Student: The target is a 3CxxC-type domain-containing protein, with this sequence: MPRGTRAWSLFPEHHGSVEDLLQEEGLDFDFQHTDRESGHIKEYDTNVMGRFACPNANCTQQGWSSKKIAVWIRLYSGSRYNARVYNQRCKSCNSLSRPTLDDSYAERIAYRLKKWSNIEVKPPPSSGGNGKPHERDLCEGCKNGHCADGELKERMRSFCF

The starting minibinder is: QEEDFEEYFEELAKKDSEAASTYHLLKNLKEDVLDERQVKGDFSEEKKEKIKDFLAELLERLIEIAKENGKDYSLDDVLDRFFDEAEQ

Modelled complex:
């Protein structure tokens, strides 16, 4: 399977960090390696942060950071979850890039799993703020509908869920 | 016979990116409402009204896109159905 042709990436290597955060509440979830768009019992769209590098060796783009990496979290029966992290494209050459994620990935996944387990938790710090406009044409999450309008997302956050 | 607007919106979301983002945000809202109610109990009347207003706005966007694609839904019918499902 050619690298850089999928709109999303999976990060099973970060599951250990998710487990560490879940240990505080005595929760035990497994990462579902098989990616399926159906058969999940719950789902949630969120954002995480990270850095991209352009994969095109002929491109001079030095990379970019994003606070709005779209993630589609899915829960399956048997306490199993999957999370699609949507790739972004280089603004200079349009090559598809898989991100390097920071701690916000494990924080957001663990928060969601705790919420689904009916545990009252404080949300992780918001990734929103004074950033440059999100380029929707370069975000595979936006193309797949997992990156809602910023105004609507801000109103959603006002309910303090 | 009742139409399955949720099935229609899900199919619409596969071919229209604005519909997709709006529909998925609706699903987030539904999850947040259910989670909050199970943990902290019922909402204040003020919060219920604000949530209903926001839900109506999201559904109006989906209904408008559906109308552009030849489907005409009543906001009141869709909103009542969706809100009832969120309540139980």

Tutor: All structures and effects on binding here are computed by a model, not measured.

Student: What does L29I do in the first round?

Tutor: The binder is predicted to bind more tightly, making this the running best. In helix 2, leucine lay against the target's M156 and F161; isoleucine keeps only M156, but the binder's D32 gains salt bridges to the target's K153 and R157. Branching nearer the backbone may let the helix settle differently.

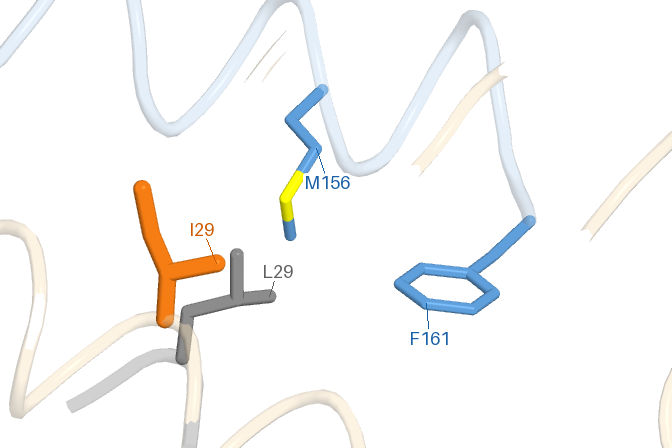
L29I beside the target's M156 and F161, with the old side chain gray, the new one orange and target residues blue. Only one of the repeated predictions is pictured each time, with dashes for its possible hydrogen bonds; the text follows the consensus of the predictions, so the two can differ.

Student: What about K27H/N28R/I51V?

Tutor: Predicted affinity falls sharply, so we keep the running best. K27 made a salt bridge with the target's E43, N28 hydrogen-bonded to the backbone of its D45, and I51 met its C160 and F161. The variant has no reliable pose, so the culprit is unclear.

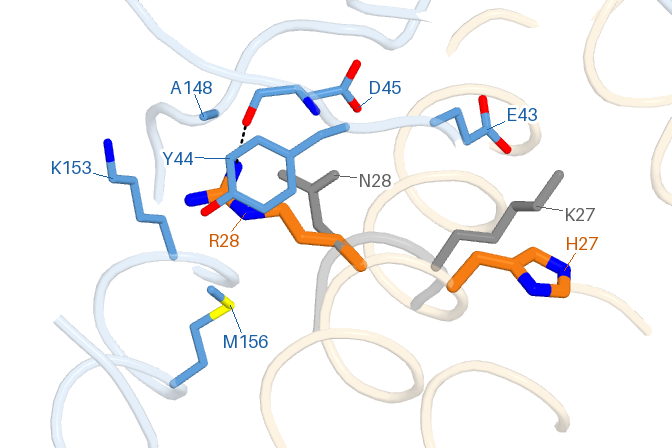
N28R and K27H near the target's E43, Y44 and D45.

Student: And K40R alone?

Tutor: The modelled interaction gets stronger, and R40 is carried forward. At the end of helix 2, lysine only grazed the target's F161, whereas arginine rests against it. Its broad, flat tip probably offers more contact surface.

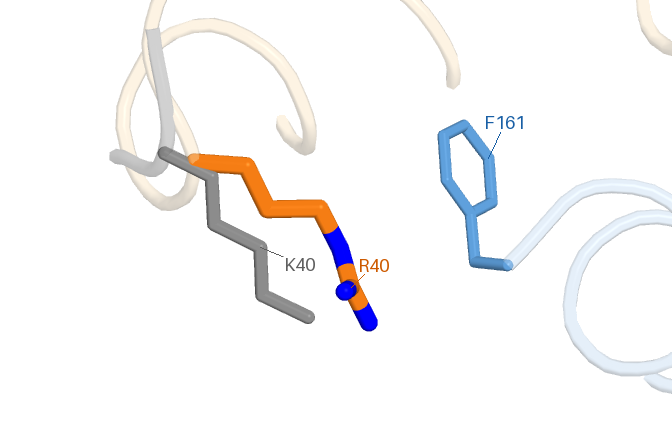
K40R beside the target's F161.

Student: What happens with I29F?

Tutor: The predicted effect is negative, and I29 stays. The ring adds the target's F159 to the M156 contact, but the pose shifts, and the binder's N28 loses its side-chain contact with the target's D45. The extra bulk may displace the helix.

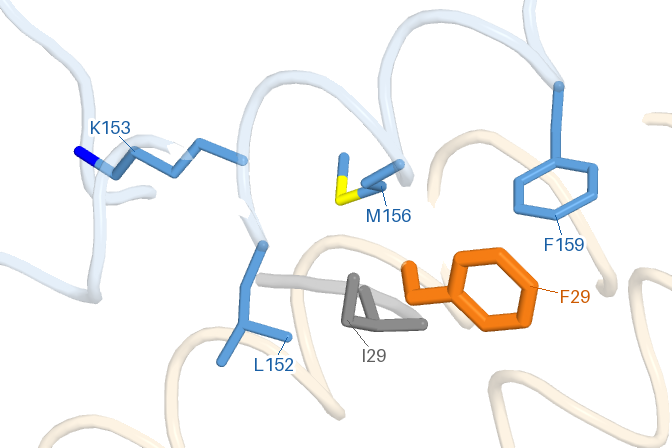
I29F near the target's M156 and F159.

Student: How does S17P/A20G/K71V fare?

Tutor: Predicted affinity rises, giving a new running best. Proline, well suited to the start of a helix, touches the target's K143, where serine had no lasting contact. Position 20 still skims the target's G145, and loop position 71 stays off the interface. The pose shifts and the binder's S21 hydrogen-bonds to G145, though no single mutation can be credited.

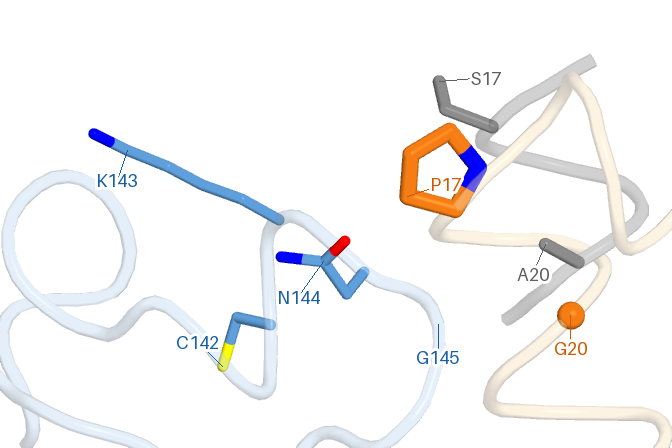
S17P and A20G near the target's K143 and G145.

Student: Next is D35E/E36A/K50Q.

Tutor: This is predicted to bind more tightly, and all three are kept. D35 had no stable partner; the longer glutamate forms a salt bridge with the target's R112 and lies along its K115. A36 meets the target's F161, where E36 only brushed its N118, and Q50 keeps lysine's contact with its F159. Better reach and a nonpolar neighbor for F161 may both contribute.

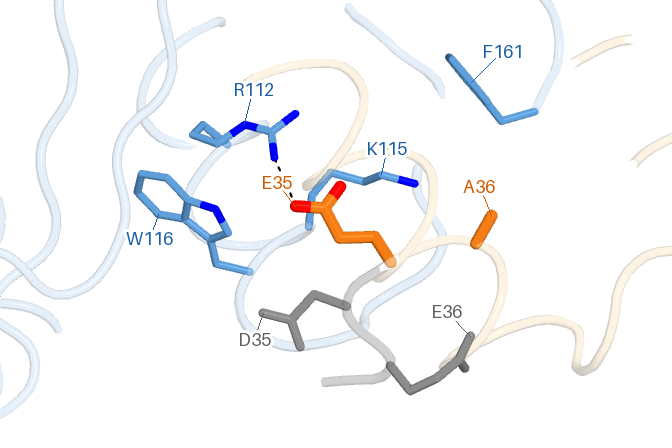
D35E and E36A near the target's R112, K115 and F161, with the old binder laid onto the new pose.

Student: What comes of L25F/E31S/V39T?

Tutor: The modelled interaction gets weaker, so none is kept. F25 adds the target's A148 to leucine's contacts, and T39 hydrogen-bonds to the target's E120, which valine simply touched. But the short, neutral S31 loses glutamate's salt bridge to the target's K42, and the binder's I29 leaves the target's F161. These losses may outweigh the gains.

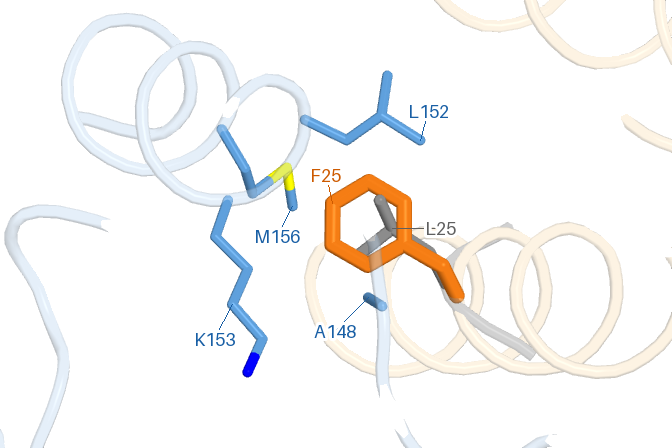
L25F among the target's A148, L152, K153 and M156.

Student: And H24N/L25W/N28V?

Tutor: The predicted effect is strongly negative, and the running best stands. H24 and N28 hydrogen-bonded to the target's backbone at G145 and D45, while L25 nestled against its L152, K153 and M156. Valine has no hydrogen-bonding side chain and tryptophan may be too large, but without a trustworthy pose these are guesses.

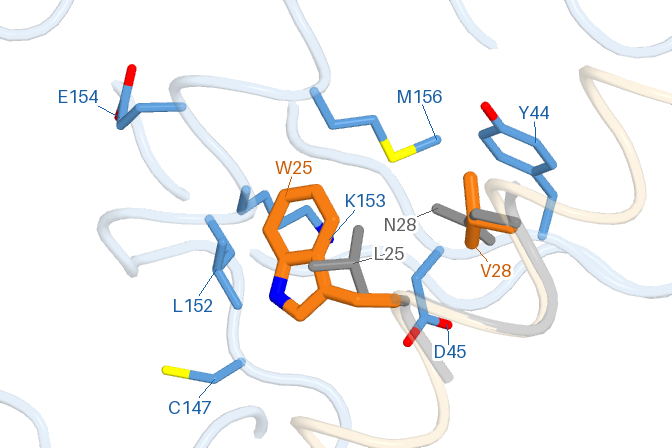
L25W and N28V near the target's Y44, D45, L152 and M156, with the variant laid onto the earlier pose.

Student: What does H24R/R40K/Q50K give?

Tutor: Predicted affinity falls, and we discard it. R24 keeps histidine's contacts and adds a salt bridge to the target's E43. However, K40 lacks arginine's salt bridge to the target's E120, K50 hardly reaches its F159, and the binder's E31 loses the target's K42. Undoing K40R, earlier favorable alone, may be part of the cost.

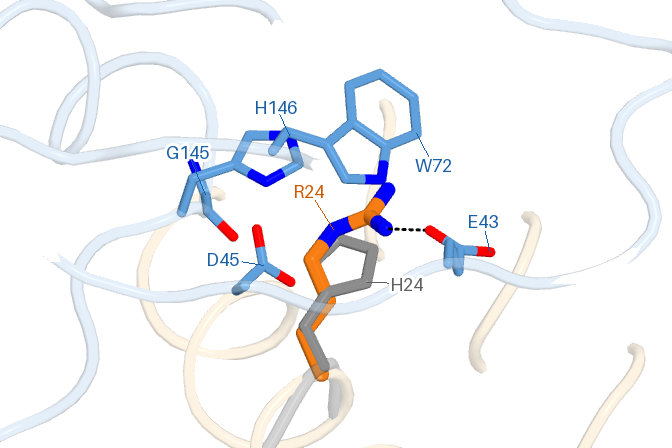
H24R near the target's E43, D45, G145 and H146.

Student: How about T22L/E57D/F82I?

Tutor: The modelled interaction gets stronger, and this becomes the running best. L22 just reaches the target's L152, where threonine had no regular contact. In helix 3, the shorter D57 preserves the salt bridge to the target's R155, and position 82 stays away from the interface. The binder's H24 trades its hydrogen bond to the target's G145 for one to E43. These changes don't clearly explain the gain.

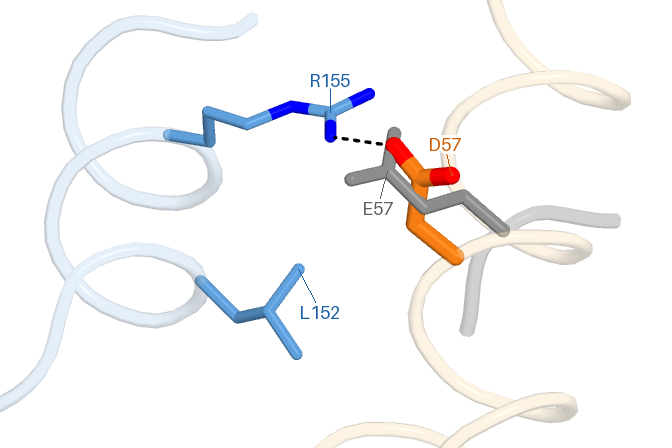
E57D near the target's L152 and R155.

Student: Then E31Q/K47M/Q50K?

Tutor: Predicted affinity is about unchanged, so the running best remains. Q31 gives up the salt bridge to the target's K42, but still hydrogen-bonds to its W116 and adds a bond to the backbone of its E43, perhaps compensating. M47 stays against the target's F159 without lysine's hydrogen bond to C160, and K50 loosens its F159 contact.

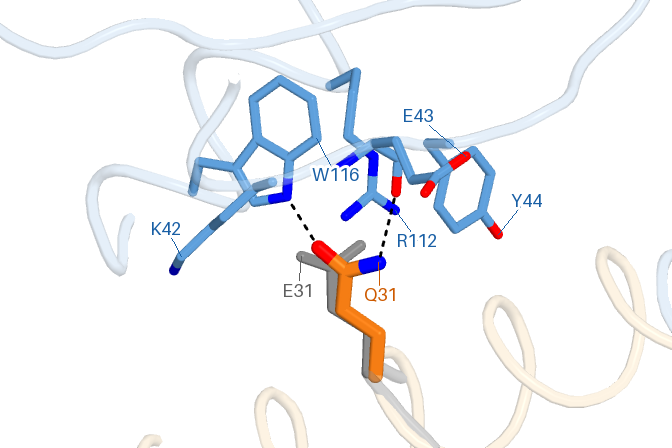
E31Q near the target's K42, E43 and W116.

Student: What does D80N change?

Tutor: The predicted effect is neutral, and D80 stays. Neither side chain at this helix 4 position holds on to the target, which probably explains why removing the charge matters little.

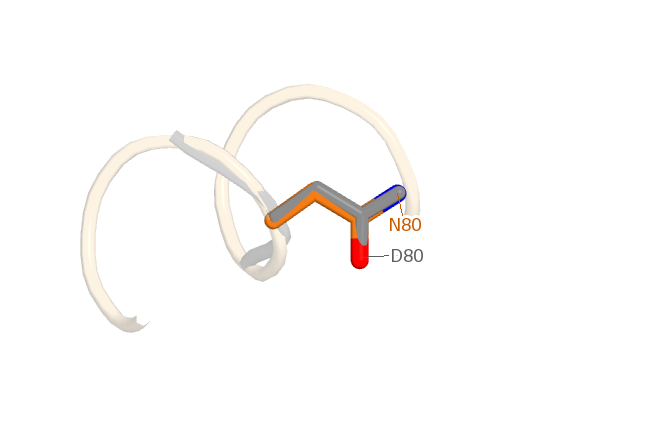
D80N, with no target residue close enough to draw.

Student: And L22R/D32N/K47R?

Tutor: The binder is predicted to bind far more weakly, so these are dropped. N32 keeps the hydrogen bond to the target's Y44, but loses aspartate's salt bridge to R112 and its snug fit against Y44, M156 and F161. R22 still only skirts the target's L152, while R47 moves its hydrogen bond from the target's C160 to S158. Neutralizing D32 is the likeliest cause, though it isn't isolated.

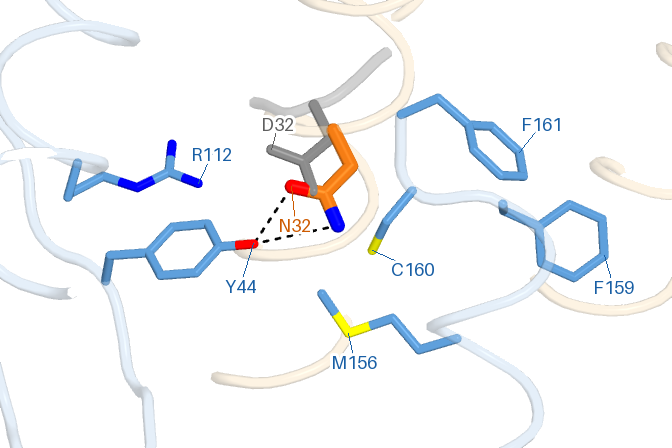
D32N among the target's Y44, R112, M156 and F161.

Student: What follows from G20N/F54W/L58N?

Tutor: The modelled interaction gets much weaker, and the running best is retained. F54 covered the target's L152, R155, M156 and F159, while G20 and L58 lightly touched its G145 and L152, respectively. No dependable pose emerges. Tryptophan might crowd the patch, or a polar residue at 58 might unsettle the binder's fold.

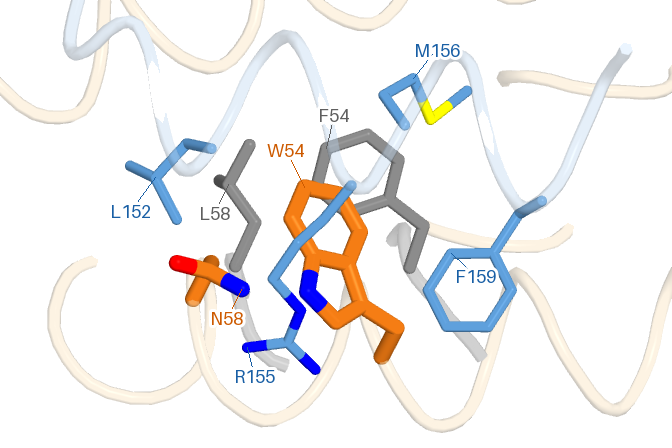
F54W and L58N near the target's L152, R155, M156 and F159.

Student: How does E31Q/F43H/F54A compare?

Tutor: Predicted affinity holds roughly level, and nothing is adopted. Q31 again exchanges its salt bridge for a backbone hydrogen bond, and the binder's H43, like phenylalanine, only grazes the target's F161. A54 loses the target's L152 and R155 but keeps M156 and F159, suggesting the large ring is dispensable in this combination.

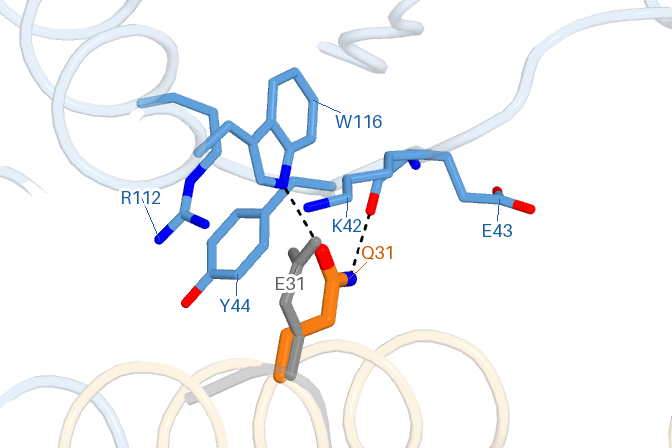
E31Q near the target's K42, E43, Y44 and W116.

Student: What about N28T/E35K/A36G?

Tutor: Predicted affinity falls steeply, so we keep the running best. N28 bonded to the backbone of the target's D45, E35 paired with its R112, and A36 touched its F161. Lysine would face the positive R112 and K115, and glycine could loosen the helix, but the pose is too uncertain to confirm either idea.

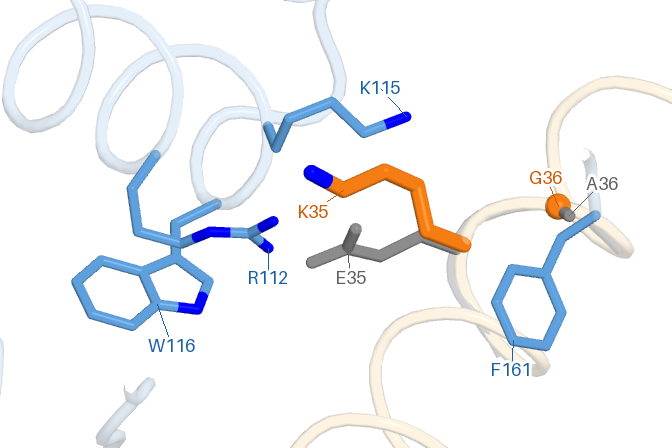
E35K and A36G near the target's R112, K115 and F161, with the variant laid onto the earlier pose.

Student: And I29F on the current running best?

Tutor: It is predicted to bind more weakly, and isoleucine stays. The ring keeps the target's M156 and F161 and adds F159, yet the binder's H24 loses the target's E43 and D45. Again, extra bulk here seems to cost contacts farther along the helix.

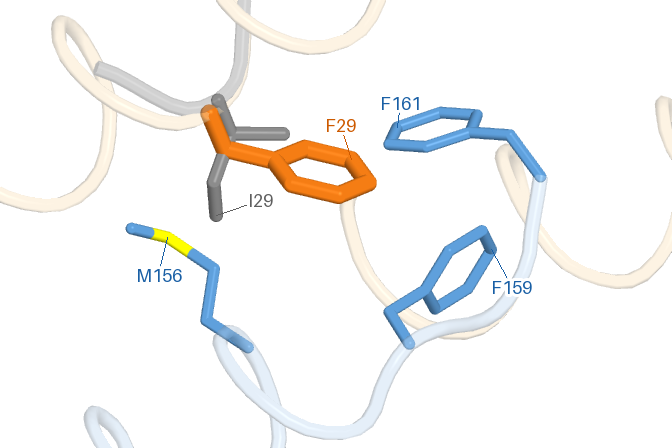
I29F among the target's M156, F159 and F161.

Student: Which design is best overall?

Tutor: The one from the T22L/E57D/F82I round. It is predicted to bind far more tightly than the start, and its modelled interface is confident: QEEDFEEYFEELAKKDPEAGSLYHLLKNIKEDVLEARQVRGDFSEEKKEQIKDFLADLLERLIEIAKENGVDYSLDDVLDRIFDEAEQ

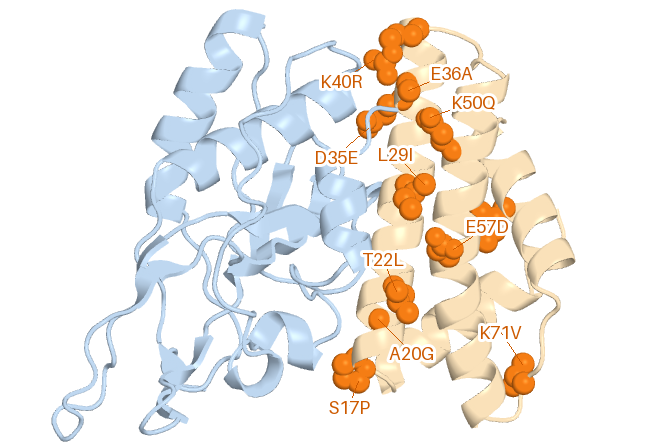
The final complex, with the target pale blue, the binder pale orange and side chains that differ from the start as orange spheres.

Student: So what does this target want from a binder?

Tutor: The predictions favor nonpolar side chains from helices 2 and 3 over the target's L152, M156, F159 and F161. The binder's L25, I29, V33, A36, I51 and F54 supply them, with isoleucine preferred over leucine or phenylalanine at 29.

Around that patch, they favor acids at binder positions 32 and 35 facing the target's R112, an acid at 57 facing its R155, K27 beside its E43, and arginine at 40 reaching its E120 and F161. The binder's S21, H24 and N28 provide hydrogen bonds around the target's G145 and its E43 to D45 strand. Position 31 appears to accept glutamate or glutamine.

The predictions argue against an aromatic ring at 29. More tentatively, since these mutations came in groups, they argue against replacing N28, neutralizing D32, reversing the charge at 35, or placing an aromatic at 25 or tryptophan at 54.